# Side-chain swaps in a nanobody against a bacterial plasmid stabilization protein

The target was a bacterial plasmid stabilization protein: MKVKIDKSFEKDTKKVKDKKLLAKVADVIEQVQSSENNRGIKNLKKLKGSHNCYRIRVGEYRIGIIIEGEMVEFIRFLPRKNVYDQFP

The starting nanobody, numbered sequentially rather than by an antibody scheme, was: QVQLVESGGGLVQAGGSLRLSCAASGFTISSQVSGWYRQAPGKQRELVAAILLGFFTKYADFVEGRFTISRGNAKNTVYLQMNSLSVEDTAVYYCATSRFVNMVNNPDYWGQGTQVTVSS

Predicted complex (target, then binder):
Amino acid sequence: MKVKIDKSFEKDTKKVKDKKLLAKVADVIEQVQSSENNRGIKNLKKLKGSHNCYRIRVGEYRIGIIIEGEMVEFIRFLPRKNVYDQFP
Amino acid sequence: QVQLVESGGGLVQAGGSLRLSCAASGFTISSQVSGWYRQAPGKQRELVAAILLGFFTKYADFVEGRFTISRGNAKNTVYLQMNSLSVEDTAVYYCATSRFVNMVNNPDYWGQGTQVTVSS
């Protein structure tokens, strides 16, 4: 799938100092690139109340994404407790 | 106007080191894939290293741990630290950026290039 990174995602990741967690984020980006469709994306869940909004679980964090066709945009990287309130 | 400008190339003896810099102007490299590429005479241009988000890096196999790509905080700059250089590293080195992570092999913007020459 085609991957784009939003400025807000970069801003969120700059707050993170945990190198192991950031390595997992890199693994997710690479896994999504290699995926043909949504079914190939691990730890994916559709979010209620918003069209085309999903999250990917990474430890205690969630990656908020928008999927349109074969394009995935990485929007937010938030603690799990915040993703339902702050994403989109 | 969008511009990428490389610097830091030159002549160096085998086993030596160089640090290349790529300064972006007219846009922010934030959220973009930035990379270093090289082209030796008579060869195709090839990826050397790429960086995304300041922490997601990839290296060509021929790098063999000798080079490190990094981003300058707040300077809108990408670096390539090259150590243990050999004659085979002689090439023009280009900086480039892409809006999409999948487009590292076909970047949106290119620099003019900087010559690196390694003498034995």
């Amino acid at each position: 799938m085609k991957v784009k990174i939003d400025k807000s995602f970069e801003k969120d990741t700059k707050k993170v100092k945990d190198k192991k967690l950031l390595a997992k984020v890199a693994d997710v980006i690479e896994q999504v690139q290699s995926s043909e469709n949504n079914r190939g994306i691990k730890n994916l869940k559709k979010l209620k109340g918003s069209h085309n909004c999903y999250r990917i679980r990474v430890g205690e964090y969630r990656i908020g994404i928008i999927i349109e066709g074969e394009m995935v945009e990485f929007i937010r990287f938030l603690p799990r407790k915040n993703v339902y309130d702050q994403f989109p | 106007q969008v511009q990428l400008v490389e610097s830091g190339g030159g002549l160096v003896q085998a086993g030596g080191s160089l640090r290349l810099s790529c300064a972006a102007s007219g846009f922010t490299i934030s959220s973009q894939v930035s990379g270093w590429y090289r082209q030796a005479p008579g060869k195709q241009r090839e990826l050397v290293a790429a960086i995304l988000l300041g922490f997601f890096t990839k290296y060509a196999d021929f790098v063999e741990g000798r080079f490190t790509i990094s981003r300058g905080n707040a300077k809108n700059t990408v670096y390539l630290q090259m150590n243990s250089l050999s004659v085979e590293d002689t090439a023009v080195y280009y900086c480039a950026t892409s809006r999409f992570v999948n487009m590292v092999n076909n970047p949106d913007y290119w620099g003019q290039g900087t010559q690196v020459t390694v003498s034995s």

All structures were computer models, and every effect on binding was predicted from them rather than measured.

## Round 1: L53Y

Leu53, in the binder's CDR2, rested against the target's Ile5, Phe9 and Glu10 before its swap to tyrosine. Summary for L53Y: a large predicted setback. The variant had no reliable binding pose, probably because the bulky ring did not fit the space that held leucine. The starting design remained the reference, the best so far and the basis for the next swap.

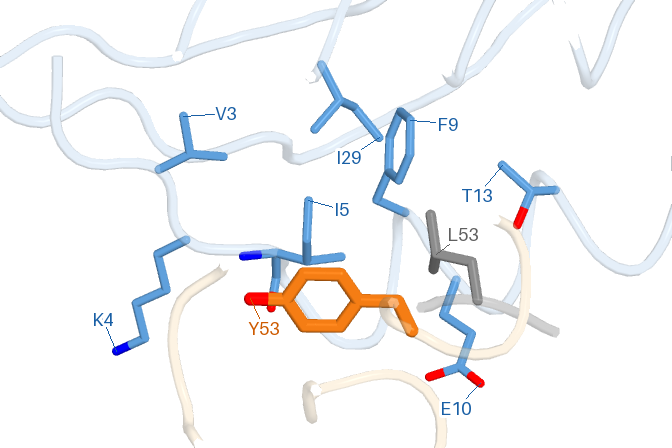
L53Y laid onto the reference pose, with the old side chain gray, the new one orange and target residues, including Ile5, Phe9 and Glu10, blue. Here and below, any dashes link polar atoms that lie close in one sampled model; the discussion ignores those that don't recur across predictions.

## Round 2: L52F

The neighboring CDR2 residue, Leu52, touched target Ile5 and was replaced by phenylalanine. If L52F was made, the prediction ran, the binder would bind far worse. No convincing complex emerged. Both residues are hydrophobic, so the ring's size or rigidity was the likely obstacle.

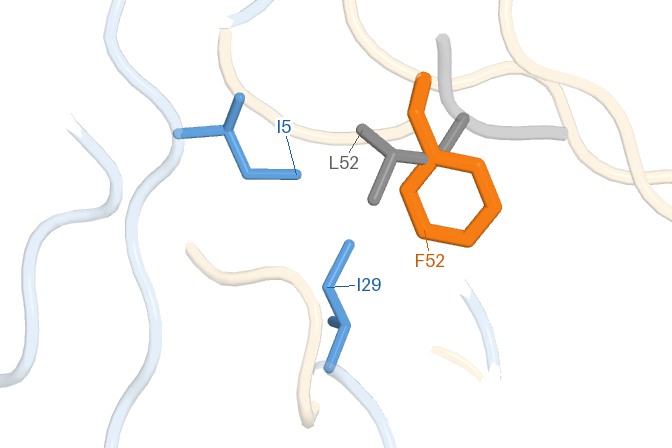
L52F beside target Ile5 and Ile29.

## Round 3: S31G

Ser31 in CDR1 lay against target Ile5 and Lys7 and hydrogen-bonded to Glu10 through both backbone and side chain. When it came to S31G, predicted binding got better. Glycine kept only the backbone bond, so the contacts alone did not explain the gain; perhaps the loop settled more easily without a side chain. S31G joined the reference.

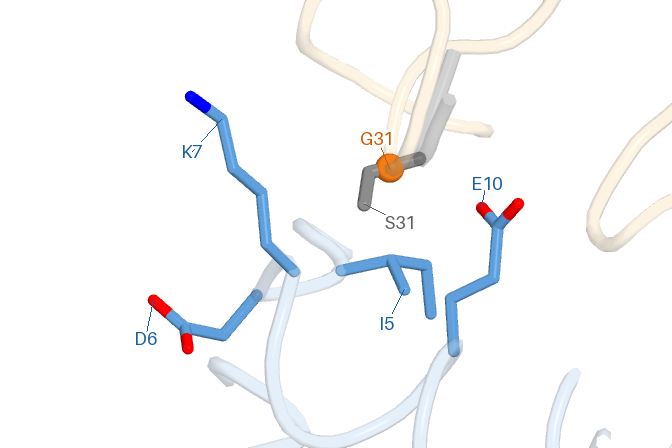
S31G near target Ile5, Asp6, Lys7 and Glu10.

## Round 4: F100L

Leucine replaced CDR3's Phe100, which lay across target Lys2, Lys4 and Met71. The predicted verdict on F100L was a major setback. The binder could not be placed with confidence. A broad ring may have covered the long lysine and methionine side chains better than a branched group could.

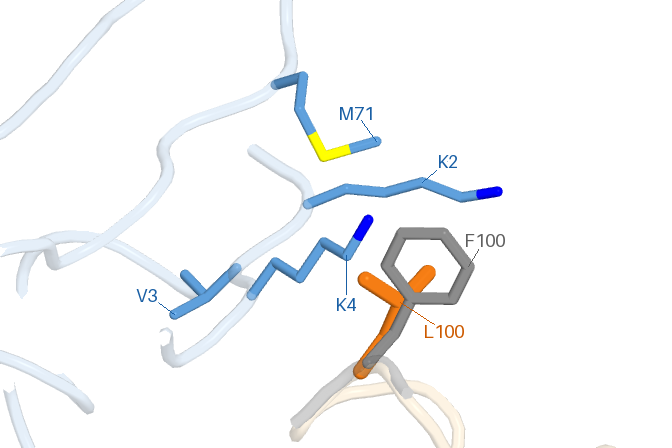
F100L overlaid on the reference pose near target Lys2, Lys4 and Met71.

## Round 5: F56K

Phe56 in CDR2, which contacted target Ala26, Ile29 and Glu30, became lysine. With F56K in place, the binder was expected to bind much less well. Its position on the target was uncertain. Although Glu30 offered an opposite charge, the nonpolar patch at Ala26 and Ile29 probably suited a charged group poorly.

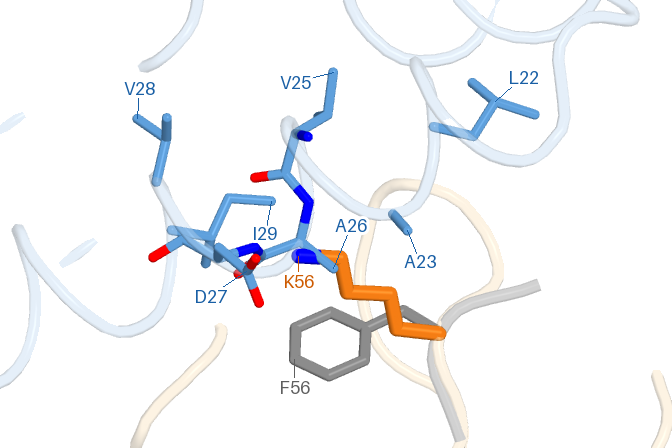
F56K laid onto the reference pose near target Leu22, Ala26 and Ile29.

## Round 6: G31L

The binder's Gly31, whose only contact was its backbone hydrogen bond to target Glu10, became leucine. As for G31L, modelled binding got far worse.

Leu31 made no lasting contact with the target. Binder Gln32 now touched target Lys4 and Ile5 and hydrogen-bonded to the Ile5 backbone, while binder Leu52 and Val101 lost contact with target Ile5 and Gln33, respectively. The added bulk seemed to have shifted the binder.

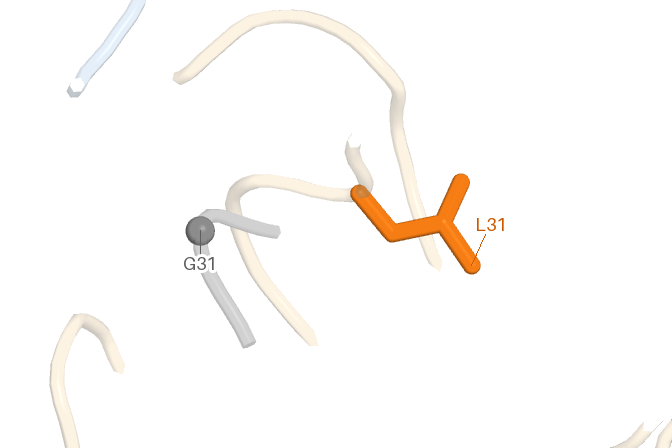
G31L with the old binder laid onto the new pose and no target residue close enough to draw.

## Round 7: N102F

Asn102 in CDR3 hydrogen-bonded to the backbone of target Met1 and Val3 and touched Lys2 and Gln33. Summary for its swap to phenylalanine: a severe computed setback. No dependable pose was found. Phenylalanine lacks asparagine's amide, so the likely cost was the hydrogen bonding to the target's N-terminal segment.

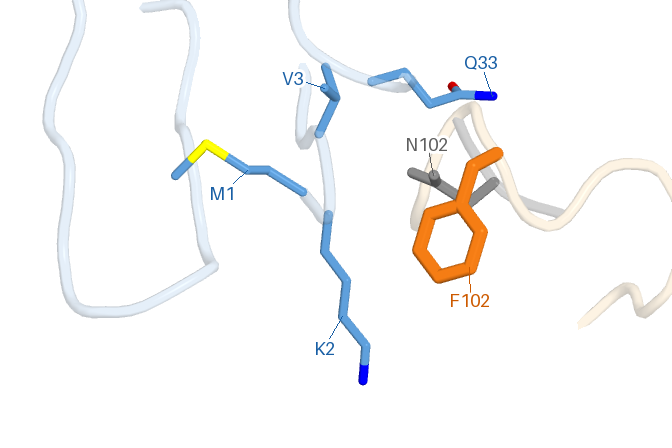
N102F among target Met1, Lys2, Val3 and Gln33.

## Round 8: M103D

Met103 in CDR3 had no consistent contact with the target and was changed to aspartate. If M103D was made, the binder was predicted to bind better. Asp103 formed a salt bridge with target Lys2, which plausibly explained the gain: a previously idle position now supplied a complementary charge. The reference now carried S31G/M103D.

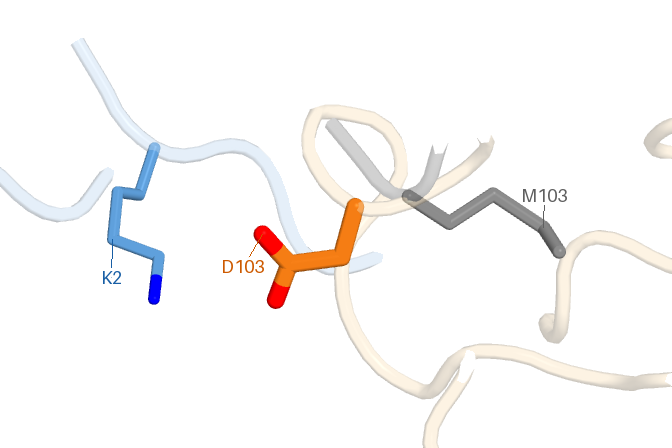
M103D next to target Lys2.

## Round 9: F100D

Binder Phe100, still against target Lys2, Lys4 and Met71, was swapped for aspartate. When it came to F100D, predicted binding fell sharply. The modelling gave no trustworthy arrangement. Even beside two lysines, a short acidic side chain apparently could not make up for the ring's packing surface.

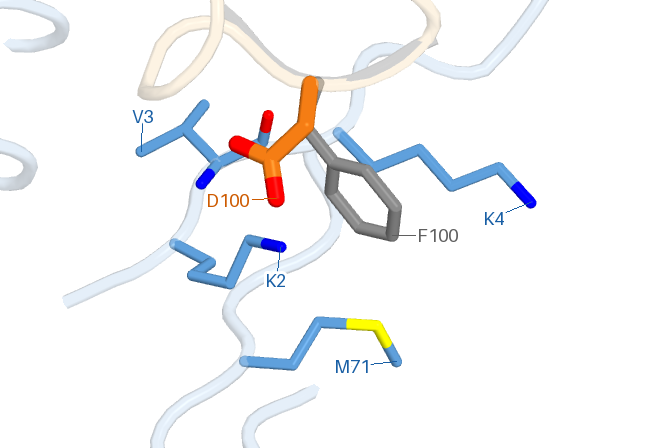
F100D superimposed on the reference pose beside target Lys2, Lys4 and Met71.

## Round 10: F100E

Glutamate, one carbon longer than aspartate, next replaced Phe100 against target Lys2, Lys4 and Met71. In sum, F100E was a large predicted setback. Glu100 still touched Lys4 and Met71, but it lost Lys2 and formed no salt bridge. This suggested that the lysines served this position mainly as a surface to pack against.

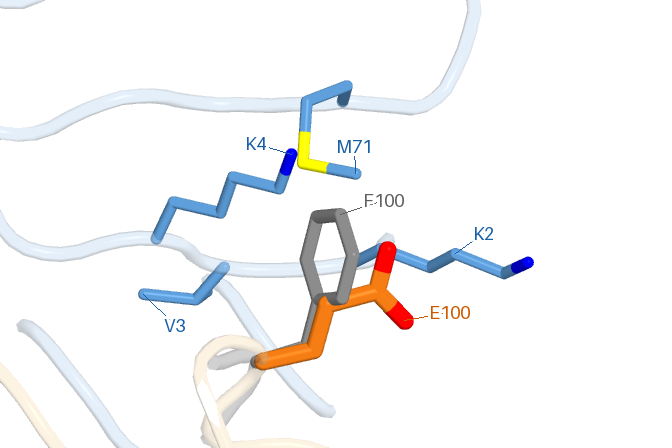
F100E with target Lys2, Val3, Lys4 and Met71.

## Round 11: F56P

Proline took the place of binder Phe56, which leaned on target Ala26, Ile29 and Glu30. With F56P made, the binder was expected to bind far worse. No clear binding mode appeared. Proline restricts the backbone and has little reach, so it may have both distorted CDR2 and left the patch uncovered.

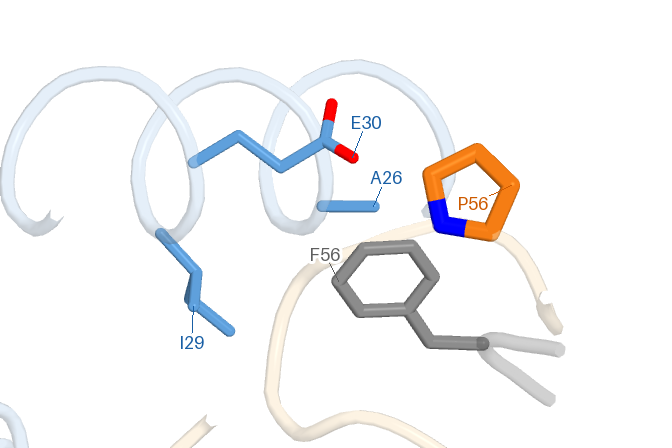
F56P laid onto the reference pose by target Ala26, Ile29 and Glu30.

## Round 12: L53I

Binder Leu53, touching target Phe9 and Glu10 in the current reference, became its isomer isoleucine. In the case of L53I, computed binding got much worse.

Ile53 kept both contacts and added target Ile5. Binder Phe55 gained target Thr13 and Val25, while binder Leu52 lost Ile5. These contacts did not readily explain the drop, although branching closer to the backbone may have strained a site sensitive to shape.

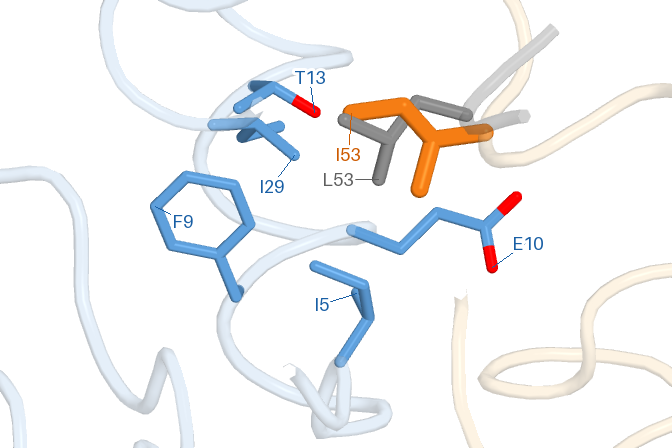
L53I among target Ile5, Phe9, Glu10, Thr13 and Ile29.

## Round 13: F56S

The binder's Phe56 ring, set against target Ala26, Ile29 and Glu30, gave way to serine. Summary for F56S: a steep loss in predicted binding. The complex could not be modelled reliably. A small polar side chain probably offered too little hydrophobic surface to this face of the helix.

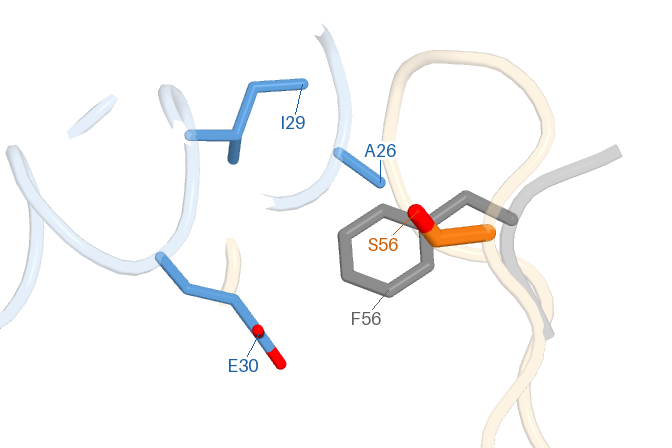
F56S overlaid on the reference pose near target Ala26, Ile29 and Glu30.

## Round 14: G31A

This swap added a methyl group to binder Gly31, whose backbone hydrogen-bonded to target Glu10. If G31A was made, the models indicated, binding would be far weaker. They settled on no credible pose. Tight space or a backbone shape favoring glycine could have been responsible, with the original serine perhaps partly compensating through its extra hydrogen bond.

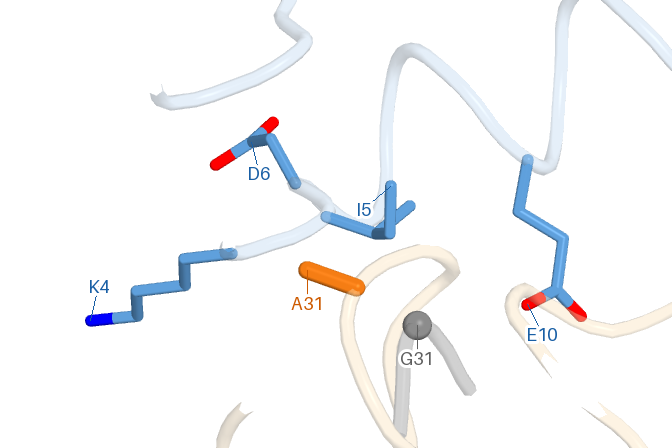
G31A laid onto the reference pose near target Lys4, Ile5, Asp6 and Glu10.

## Round 15: F56I

Isoleucine replaced binder Phe56 at its contact with target Ala26, Ile29 and Glu30. When it came to F56I, predicted binding improved.

Ile56 touched only Ala26. The binder also lost Ser30's hydrogen bond to target Glu10 and Lys58's salt bridge to target Glu30, so the contacts did not account for the gain. Possibly a compact hydrophobic group fitted the helix better, without the polarity of lysine and serine or the constraints of proline. The reference became S31G/F56I/M103D.

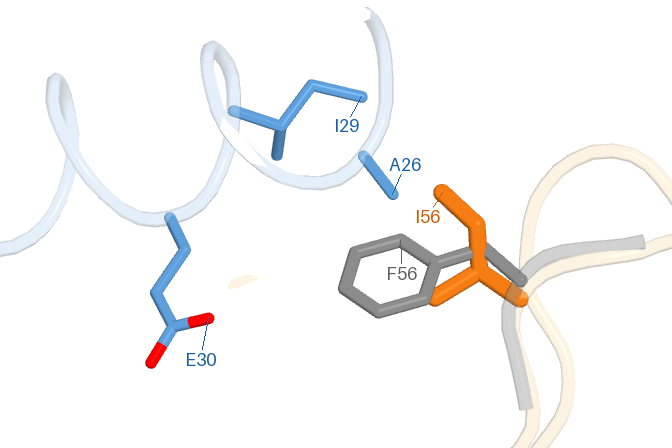
F56I beside target Ala26, Ile29 and Glu30.

## Round 16: F100Y

Tyrosine added a hydroxyl to binder Phe100, which spanned target Lys2, Lys4 and Met71. The predicted verdict on F100Y was a roughly neutral change. Tyr100 kept both lysine contacts but lost Met71. Set beside the leucine, aspartate and glutamate results, this pointed to the aromatic ring as the important feature. The reference kept phenylalanine.

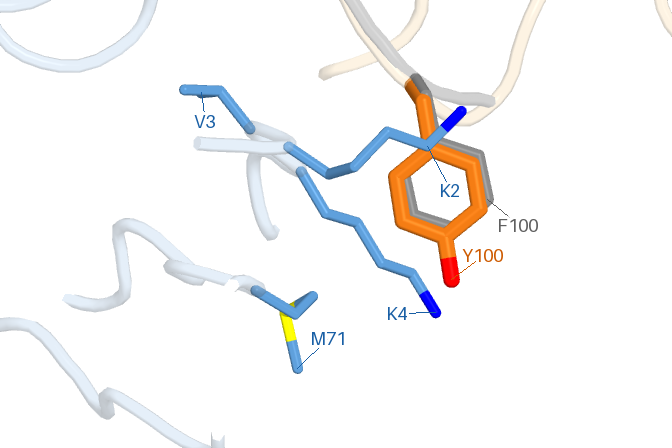
F100Y with target Lys2, Val3, Lys4 and Met71.

## Round 17: F55Y

Phe55 in CDR2, which rested on target Leu22, also became tyrosine. With F55Y in place, the binder was predicted to bind far worse. It had no well-defined pose. The hydroxyl may have been forced into nonpolar surroundings without a hydrogen-bonding partner. The reference stayed unchanged.

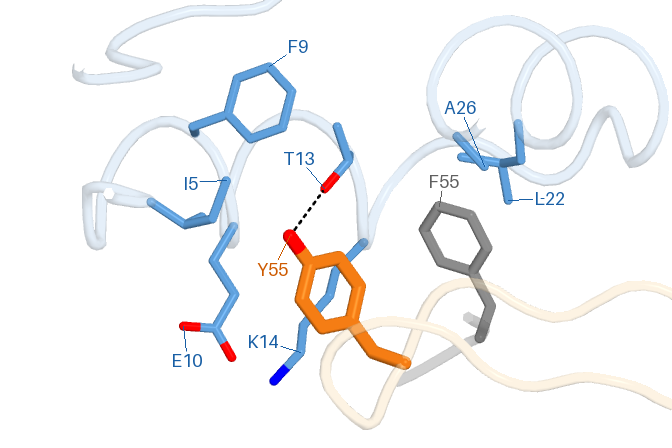
F55Y near target Phe9, Thr13, Leu22 and Ala26.

## The best design and what the target favored

The best design carried S31G/F56I/M103D, had a confidently modelled interface and was predicted to bind far better than the start.

Its sequence was: QVQLVESGGGLVQAGGSLRLSCAASGFTISGQVSGWYRQAPGKQRELVAAILLGFITKYADFVEGRFTISRGNAKNTVYLQMNSLSVEDTAVYYCATSRFVNDVNNPDYWGQGTQVTVSS

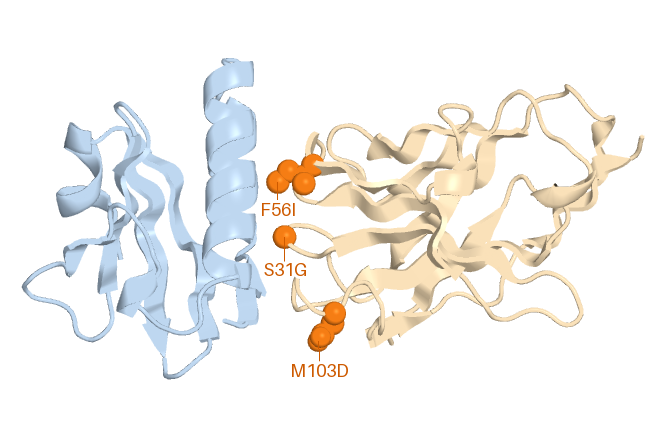
The whole final complex, with the target pale blue, the binder pale orange and the side chains changed by S31G/F56I/M103D as orange spheres.

Along the target's N-terminal strand, the predictions favored an aromatic ring at binder position 100, either phenylalanine or tyrosine, against target Lys2 and Lys4. Binder Val101, which was never varied, paired backbone to backbone with target Val3. Asparagine at 102 supplied further hydrogen bonds to the target's backbone, and aspartate at 103 met the charge of target Lys2.

Toward the helices, the predictions favored hydrophobic CDR2 residues of particular shapes: Leu52 against target Ile5 and Ile29, Leu53 against Phe9 and Glu10, Phe55 against Leu22, and Ile56 against Ala26. In CDR1 they preferred glycine at 31, whose backbone engaged target Glu10 alongside a salt bridge from the binder's framework Arg71.

The swaps to avoid, by these predictions, were alanine or leucine at 31, phenylalanine at 52 or 102, tyrosine or isoleucine at 53, tyrosine at 55, lysine, serine or proline at 56, and leucine or an acid at 100. Overall, they favored close fit over a longer list of contacts, and added charge where it cost no existing packing.